Fitting a minibinder to a mixed hydrophobic and charged site on an AcrR-family regulator

A site that mixes aliphatic and aromatic side chains with aspartates and arginines poses a double problem: a binder must cover nonpolar surface without stripping water from charges that it leaves unpaired. Here that largely helical site belongs to an AcrR-family DNA-binding transcriptional regulator from Nonomuraea maritima.

The target sequence is: MTGVAGEQAERTRAAVVAAAQECFLTRGYAATTMKDIAGLAGVSPQAAYTVGGKAALLVTVADQALAGDPARLRALRDERERDKKLRLLRDVTREWLPMAHAMTRLFREASAGDPGLVEAWDAYESRRLAGVRTLVRSFGHLLRPDVSVERAADACWALFGGQTADALMLGRGWSADEYADWLADAVDRLLLRRGRGDTV

The starting minibinder, of 73 residues, is: MLTKKEIKKKIKLLDKLEKKADPEDKAFVEIAKRFLDRIAEDPEYEIFYWLFGFGVLFDYAMFKAEADDDDDD

Predicted structure:
């Protein structure tokens, strides 16, 4: 009895969390009701509330997005071979950026009307620039000698940012794969040394 | 990169806010503390988090925690 009941409860929780994520991403946080979530999950509103209210479900969805694997960042940072490093950059970008931009949009909507959002965004963008700068430095000798680390970081900050992603994916209909491929190609063409091994 | 001393200070501020927080602010505090715990264990996670756009949740939670502390505590 306990084992079957526990399995059904876990299926219900998983369905409610998945439904909450889908509702938040497609309807926005404010417009989503627990009735919407319950309906999409195929459960009663009471069963959905037993898993958690709307704020608790936002935490669970955000926490799943925070479950990233830093080993991939270390592999990207430590890779020294040009083509392998660009493939790692493409793969990390493809896997993580669409969700990161989606969570950022959810956060902005959930915090709409809060004057602290502007200051939080400015602080975040400064920290993001610091992270981009670290990634750029990891390219080391692969970087063009005529472009400073600071200028290369500015370019990557813009290219990897949500404004560029929204312009291409939401505005022009690019897939996440097309965006990730373009980012790796842009880094290669704009920021890395010319003469891609064809001078052997 | 946050030092261990800075992480401890930020956790204390978040704990103070949590005592007063409504459910939504408690949610943001919990997310911010999970981030701080992860970077205490693996500093490389901090760079990843900021690089890929999750940091605004943390900075918003810290803004609220610092504003709460400045007001009367």
């Amino acid at each position: 009895m306990t084992g079957v009941a526990g399995e059904q409860a876990e299926r219900t929780r998983a369905a409610v969390v998945a439904a909450a994520q889908e509702c938040f991403l497609t309807r926005g946080y404010a417009a989503t009701t627990m009735k919407d979530i319950a309906g999409l999950a195929g459960v009663s509103p009471q069963a959905a509330y037993t898993v958690g209210g709307k704020a608790a479900l936002l935490v669970t969805v955000a926490d799943q997005a925070l479950a990233g694997d830093p080993a991939r960042l270390r592999a990207l940072r430590d890779e020294r071979e040009r083509d392998k490093k660009l493939r790692l950059l493409r793969d990390v970008t493809r896997e993580w950026l669409p969700m990161a931009h989606a969570m950022t949009r959810l956060f902005r909507e959930a915090s709409a009307g809060d004057p602290g959002l502007v200051e939080a965004w400015d602080a975040y963008e400064s920290r993001r620039l610091a992270g981009v700068r670290t990634l750029v430095r990891s390219f080391g000798h692969l970087l063009r000698p005529d472009v400073s680390v600071e200028r290369a970081a500015d370019a990557c900050w813009a290219l990897f940012g949500g404004q560029t992603a929204d312009a291409l994916m939401l505005g022009r209909g690019w897939s996440a794969d097309e965006y990730a491929d373009w980012l790796a190609d842009a880094v290669d063409r704009l920021l890395l040394r010319r003469g891609r091994g064809d001078t052997v | 990169m946050l030092t261990k001393k800075e992480i401890k200070k930020k956790i204390k501020l978040l704990d103070k806010l949590e005592k007063k927080a409504d459910p939504e602010d408690k949610a943001f505090v919990e997310i911010a503390k999970r981030f701080l715990d992860r970077i205490a264990e693996d500093p490389e996670y901090e760079i990843f988090y900021w690089l890929f756009g999750f940091g605004v949740l943390f900075d918003y939670a810290m803004f609220k925690a610092e504003a709460d502390d400045d007001d009367d505590d």

Every structure and outcome below is a computed prediction, not a laboratory measurement. Each mutant is made from and compared with the reference, the best design so far. Edits always refer to binder residues.

The first mutant, Tyr45Phe/Phe48His, underperforms in silico. In helix 3, binder Tyr45 hydrogen-bonds to the backbone of target Leu66, while binder Phe48 rests against target Leu73 and Trp96. The mutant cannot be placed reliably, and either the missing hydroxyl or the more polar ring could be responsible.

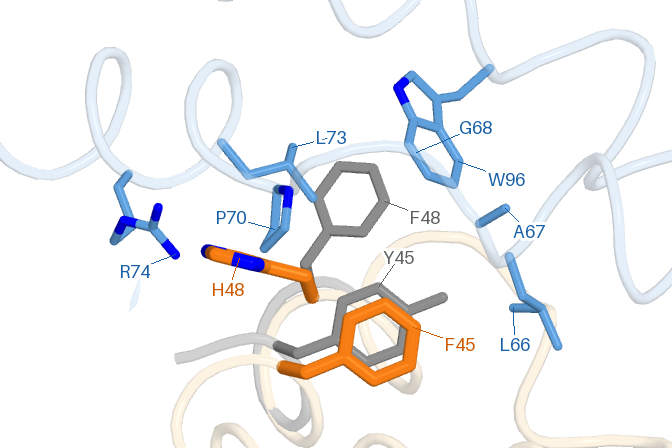
Tyr45Phe/Phe48His near target Leu66, Pro70, Leu73 and Trp96, with old side chains gray, new ones orange and target residues blue. Each close-up shows one of several predicted models, with close polar atoms joined by dashes; the text counts only contacts that most of the models share.

Gly53Leu is predicted to weaken binding. The glycine, in the loop between helices 3 and 4, makes a backbone hydrogen bond to target Tyr124. Leucine yields no dependable pose, perhaps because this turn needs glycine's small size or flexibility.

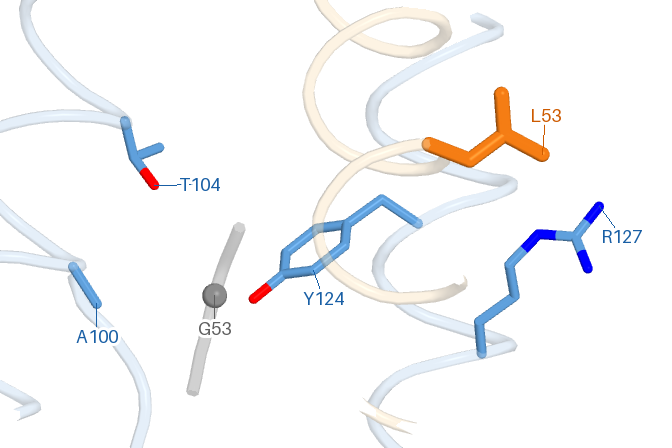
Gly53Leu overlaid on the reference pose, near target Thr104 and Tyr124.

With Arg38Val/Phe48Tyr, computed binding goes down. Valine cannot reproduce the arginine's hydrogen bond from helix 2 to the backbone of target Leu66, and tyrosine would bring a hydroxyl toward target Leu73 and Trp96. Both explanations are tentative, since the pose is uncertain.

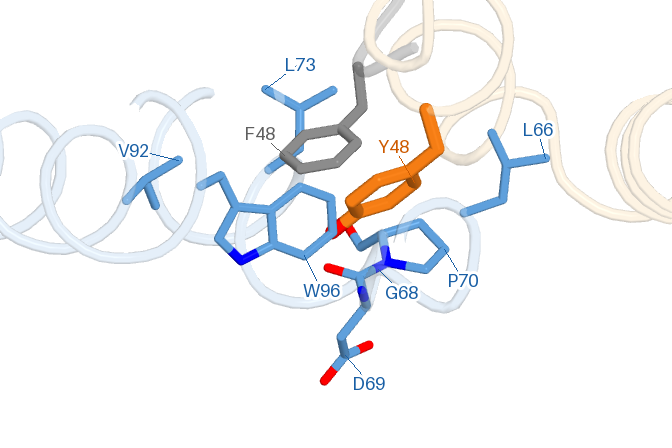
Phe48Tyr overlaid on the reference pose, near target Leu73 and Trp96.

Phe28Met/Gly55Ala comes out behind in the prediction. Binder Phe28 in helix 2 has no consistent partner, and Gly55 in helix 4 only grazes target Tyr124. These contacts do not explain why the mutant lacks a clear placement.

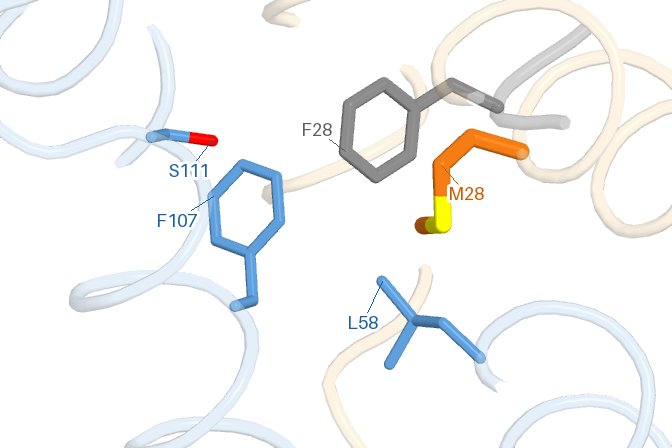
Phe28Met overlaid on the reference pose, near target Leu58 and Phe107.

Gly53Val/Phe54Lys lowers computed binding. The loop phenylalanine lies against target Ala65, Leu66 and Ala100, an unpromising setting for a charge, and branched valine may strain the turn. No reliable pose emerges to separate these effects.

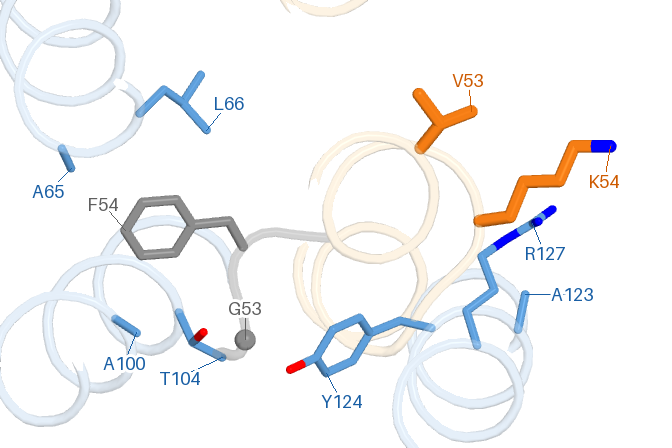
Gly53Val/Phe54Lys overlaid on the reference pose, near target Leu66, Ala100 and Tyr124.

Val56Ile/Asp59Glu outperforms the reference by a wide margin in silico. In helix 4, isoleucine retains valine's contacts with target Thr104, Phe107, Trp121 and Tyr124 and adds Leu117 and Ala120. Glutamate preserves the salt bridge to target Arg127 and lies along Ala120 and Ala123, although aspartate's hydrogen bond to the target Tyr124 backbone disappears. Each side chain gains a carbon and plausibly fills the site better, but neither can be credited alone. This mutant becomes the reference.

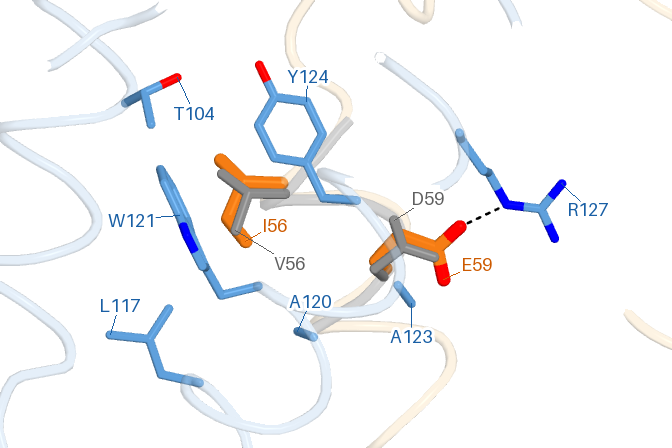
Val56Ile/Asp59Glu with target Leu117, Ala120, Trp121, Tyr124 and Arg127.

Ala67Lys leaves computed binding about the same. Neither side chain at this helix 4 position engages the target consistently, and the edit is not kept.

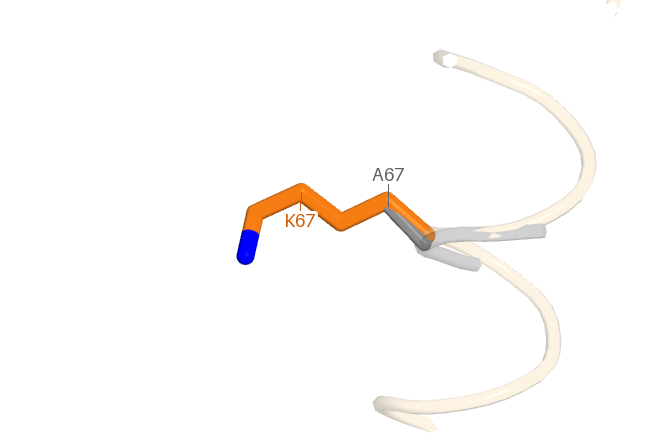
Ala67Lys, with no target residue close enough to draw.

Arg34Pro is predicted to weaken binding greatly. The arginine forms a salt bridge with target Asp63, and the mutant has no trustworthy pose. Proline removes the charge but probably also distorts helix 2, so the bridge may be only part of the loss.

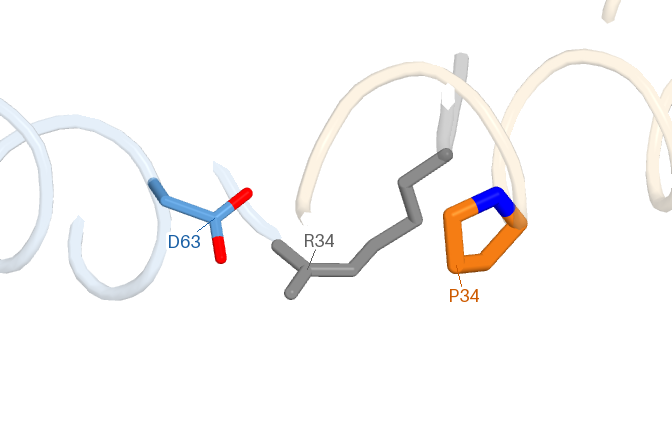
Arg34Pro overlaid on the reference pose, beside target Asp63.

For Arg38Glu/Phe52Glu, computed binding falls steeply. Binder Arg38 now only brushes the target, whereas Phe52 in helix 3 nestles among target Val92, Thr93, Trp96 and Leu97. Burying a carboxylate there seems the likelier cost, though the mutant's placement is unresolved.

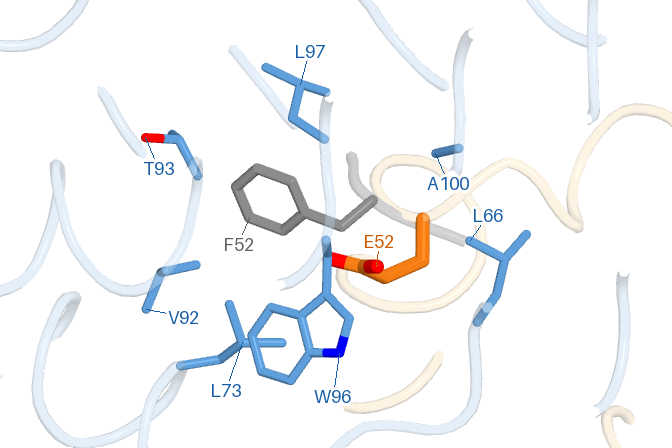
Phe52Glu overlaid on the reference pose, among target Val92, Trp96 and Leu97.

Glu24Gly/Phe54Tyr comes out roughly level in the prediction. Glycine gives up a helix 2 contact with target Ala55. Tyrosine stays against target Leu66 and trades Ala62, Met103 and Phe107 for a hydrogen bond to Asp63. Gains and losses may cancel, and the reference stands.

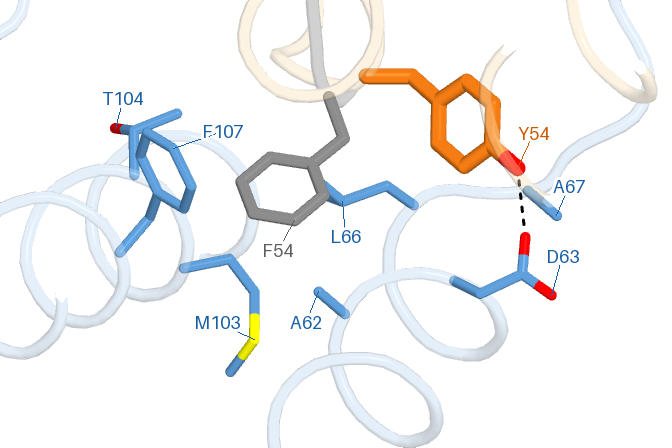
Phe54Tyr with target Asp63, Leu66, Met103 and Phe107.

Asp42Arg/Glu59Ser underperforms in silico. The aspartate, in the loop before helix 3, pairs with target Arg74, and the glutamate with target Arg127. Their replacements still touch the target, at Pro70 and at Ala120 and Tyr124 respectively, but both salt bridges vanish, which probably accounts for the decline.

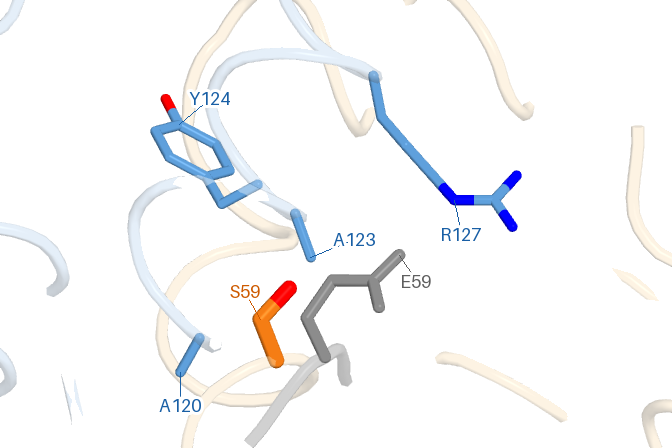
Glu59Ser with target Ala120, Tyr124 and Arg127.

Arg34Leu/Phe54Met falls far behind in the prediction. Leucine cannot pair with target Asp63, and methionine replaces a ring lying against target Ala62, Leu66, Met103 and Phe107. Leucine suits helices, so the lost charge is a reasonable suspect, but the edits are not separated and the pose is unreliable.

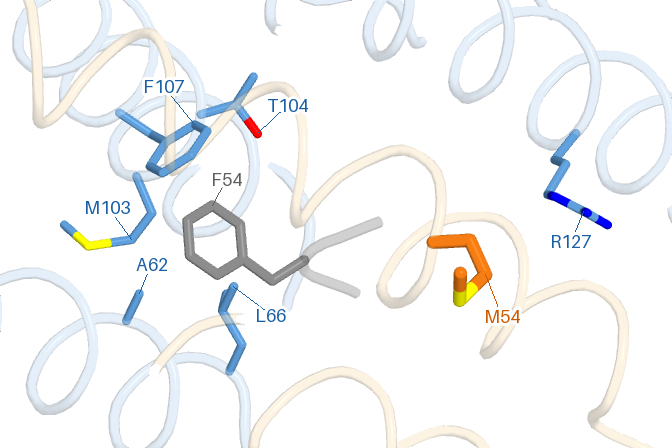
Phe54Met overlaid on the reference pose, near target Leu66, Met103 and Phe107.

Trp50Gln/Leu57Tyr is predicted to strengthen binding. In helix 3, glutamine keeps tryptophan's contact with target Arg127 and adds a hydrogen bond to the backbone of target Gly131. In helix 4, where leucine merely skims target Phe107, tyrosine meets target Leu58, Ala62, Met103 and Phe107 and hydrogen-bonds to the Met103 backbone. Either edit may help by combining packing with a satisfied polar group, and both pass into the reference.

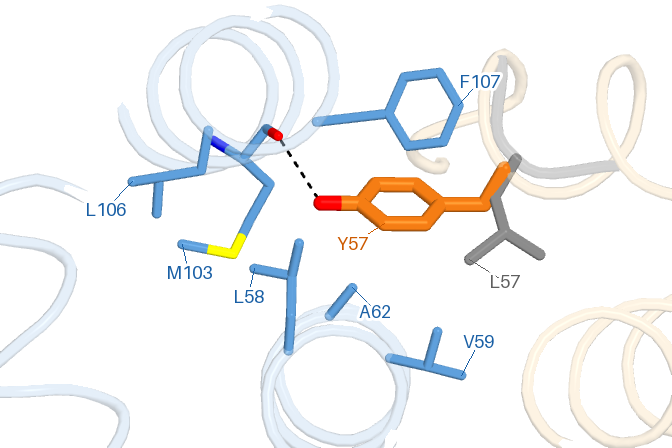
Leu57Tyr with target Leu58, Ala62, Met103 and Phe107.

With Arg34Tyr/Glu44Leu, computed binding goes down sharply. Tyrosine scarcely reaches target Asp63, which loses its salt bridges to binder positions 34 and 38. In helix 3, leucine stays against target Leu73 and Arg74 but forfeits glutamate's bridge to Arg77 and hydrogen bond to the Arg74 backbone. Nonpolar contact seems a poor substitute for these pairings.

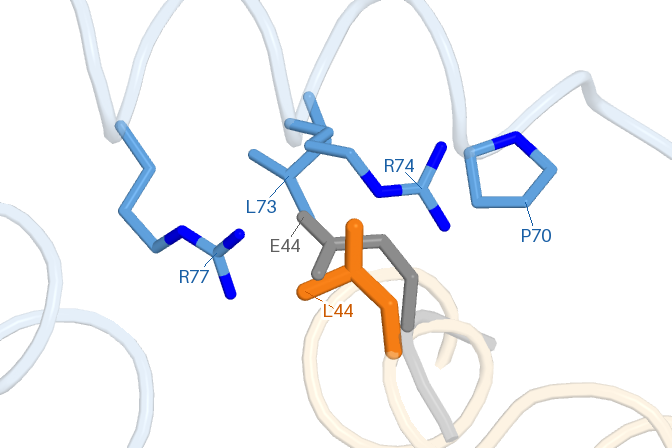
Glu44Leu with target Pro70, Leu73, Arg74 and Arg77.

Ile47Gln/Glu59Val underperforms severely in silico. Glutamine puts an amide where the helix 3 isoleucine meets target Leu73, Arg77 and Thr134, while valine cannot bridge to target Arg127. Either could matter, as no convincing complex is modelled.

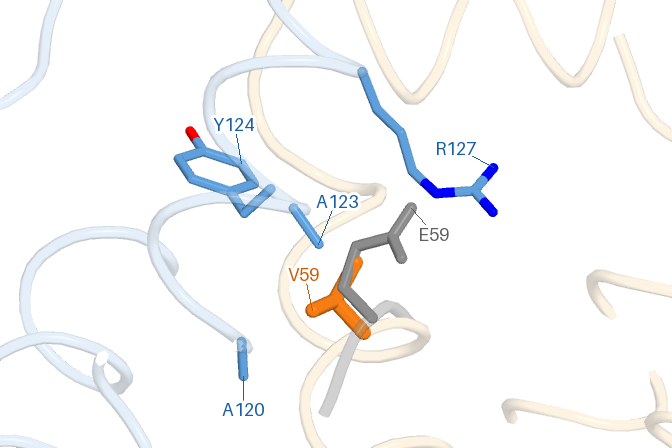
Glu59Val overlaid on the reference pose, near target Tyr124 and Arg127.

Phe54Ala comes out ahead in the prediction. The loop residue gives up target Ala62 and Leu66 and touches Met103 instead. The contacts alone do not explain the gain, though a small residue may ease crowding now that binder Tyr57 occupies neighbouring surface. The edit is carried forward.

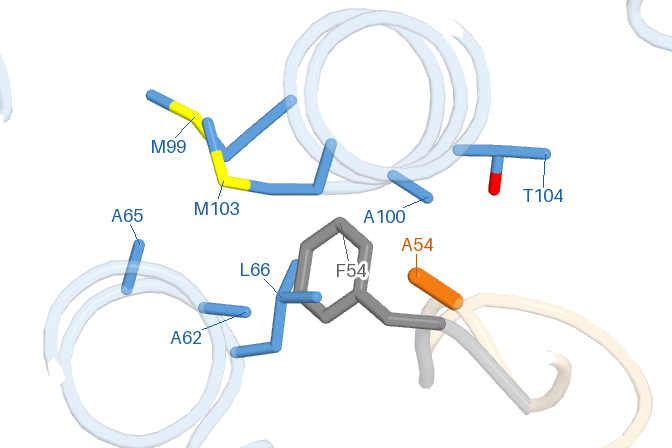
Phe54Ala with target Ala62, Leu66 and Met103.

Phe52Trp is predicted to weaken binding substantially. The larger ring keeps target Trp96 and reaches Leu66 but loses Leu73, Val92 and Leu97. Binder helix 2 also sheds contacts with target Ala55, Ala56 and Val59, suggesting that an ill-fitting indole shifts the binder.

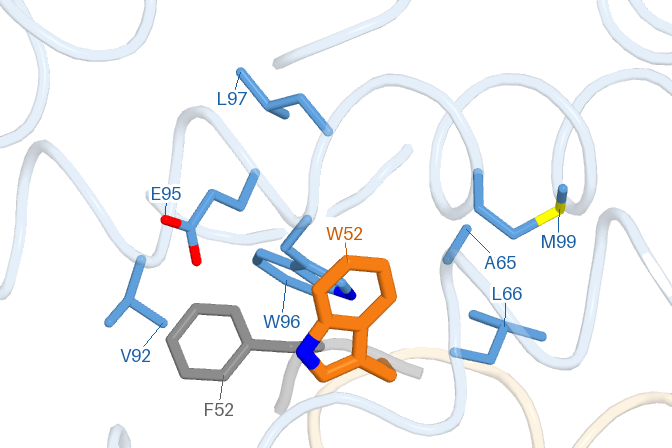
Phe52Trp with target Leu66, Val92, Trp96 and Leu97.

Arg38Tyr/Ile56Val brings a large drop in computed binding. Tyrosine abandons the salt bridge to target Asp63 without finding another lasting partner, and the shorter valine no longer reaches target Thr104. Both losses may contribute, and the reference is retained.

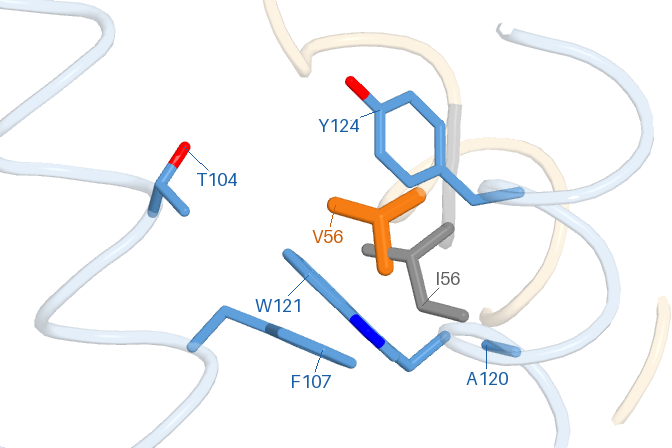
Ile56Val with target Thr104, Phe107, Trp121 and Tyr124.

The best design overall carries Trp50Gln/Phe54Ala/Val56Ile/Leu57Tyr/Asp59Glu. It far outperforms the starting design in silico, and its interface is modelled with confidence.

Its sequence is: MLTKKEIKKKIKLLDKLEKKADPEDKAFVEIAKRFLDRIAEDPEYEIFYQLFGAGIYFEYAMFKAEADDDDDD

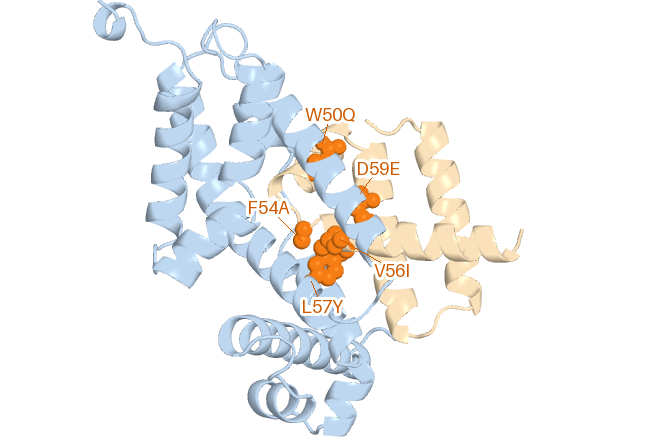
The final complex, with the target pale blue, the binder pale orange and side chains that differ from the start as orange spheres.

The predictions favor a binder with closely sized hydrophobic side chains: Phe48 and Phe52 around target Trp96, and Ile56 against target Thr104, Phe107 and Trp121. They also favor binder Gln50 and Tyr57, tested only together, which hydrogen-bond to the target backbone. The loop between helices 3 and 4 fares best with small residues, Gly53 and, at least alongside Tyr57, Ala54.

Around this core, the predictions favor complementary charges: binder Arg34 and Arg38 for target Asp63, and binder Asp42, Glu44 and Glu59 for target Arg74, Arg77 and Arg127 respectively. Although much of the evidence comes from paired edits, it argues against removing those charges, adding polarity at binder position 48, placing a charge or a larger ring at 52, enlarging Gly53, or putting proline at 34 in helix 2.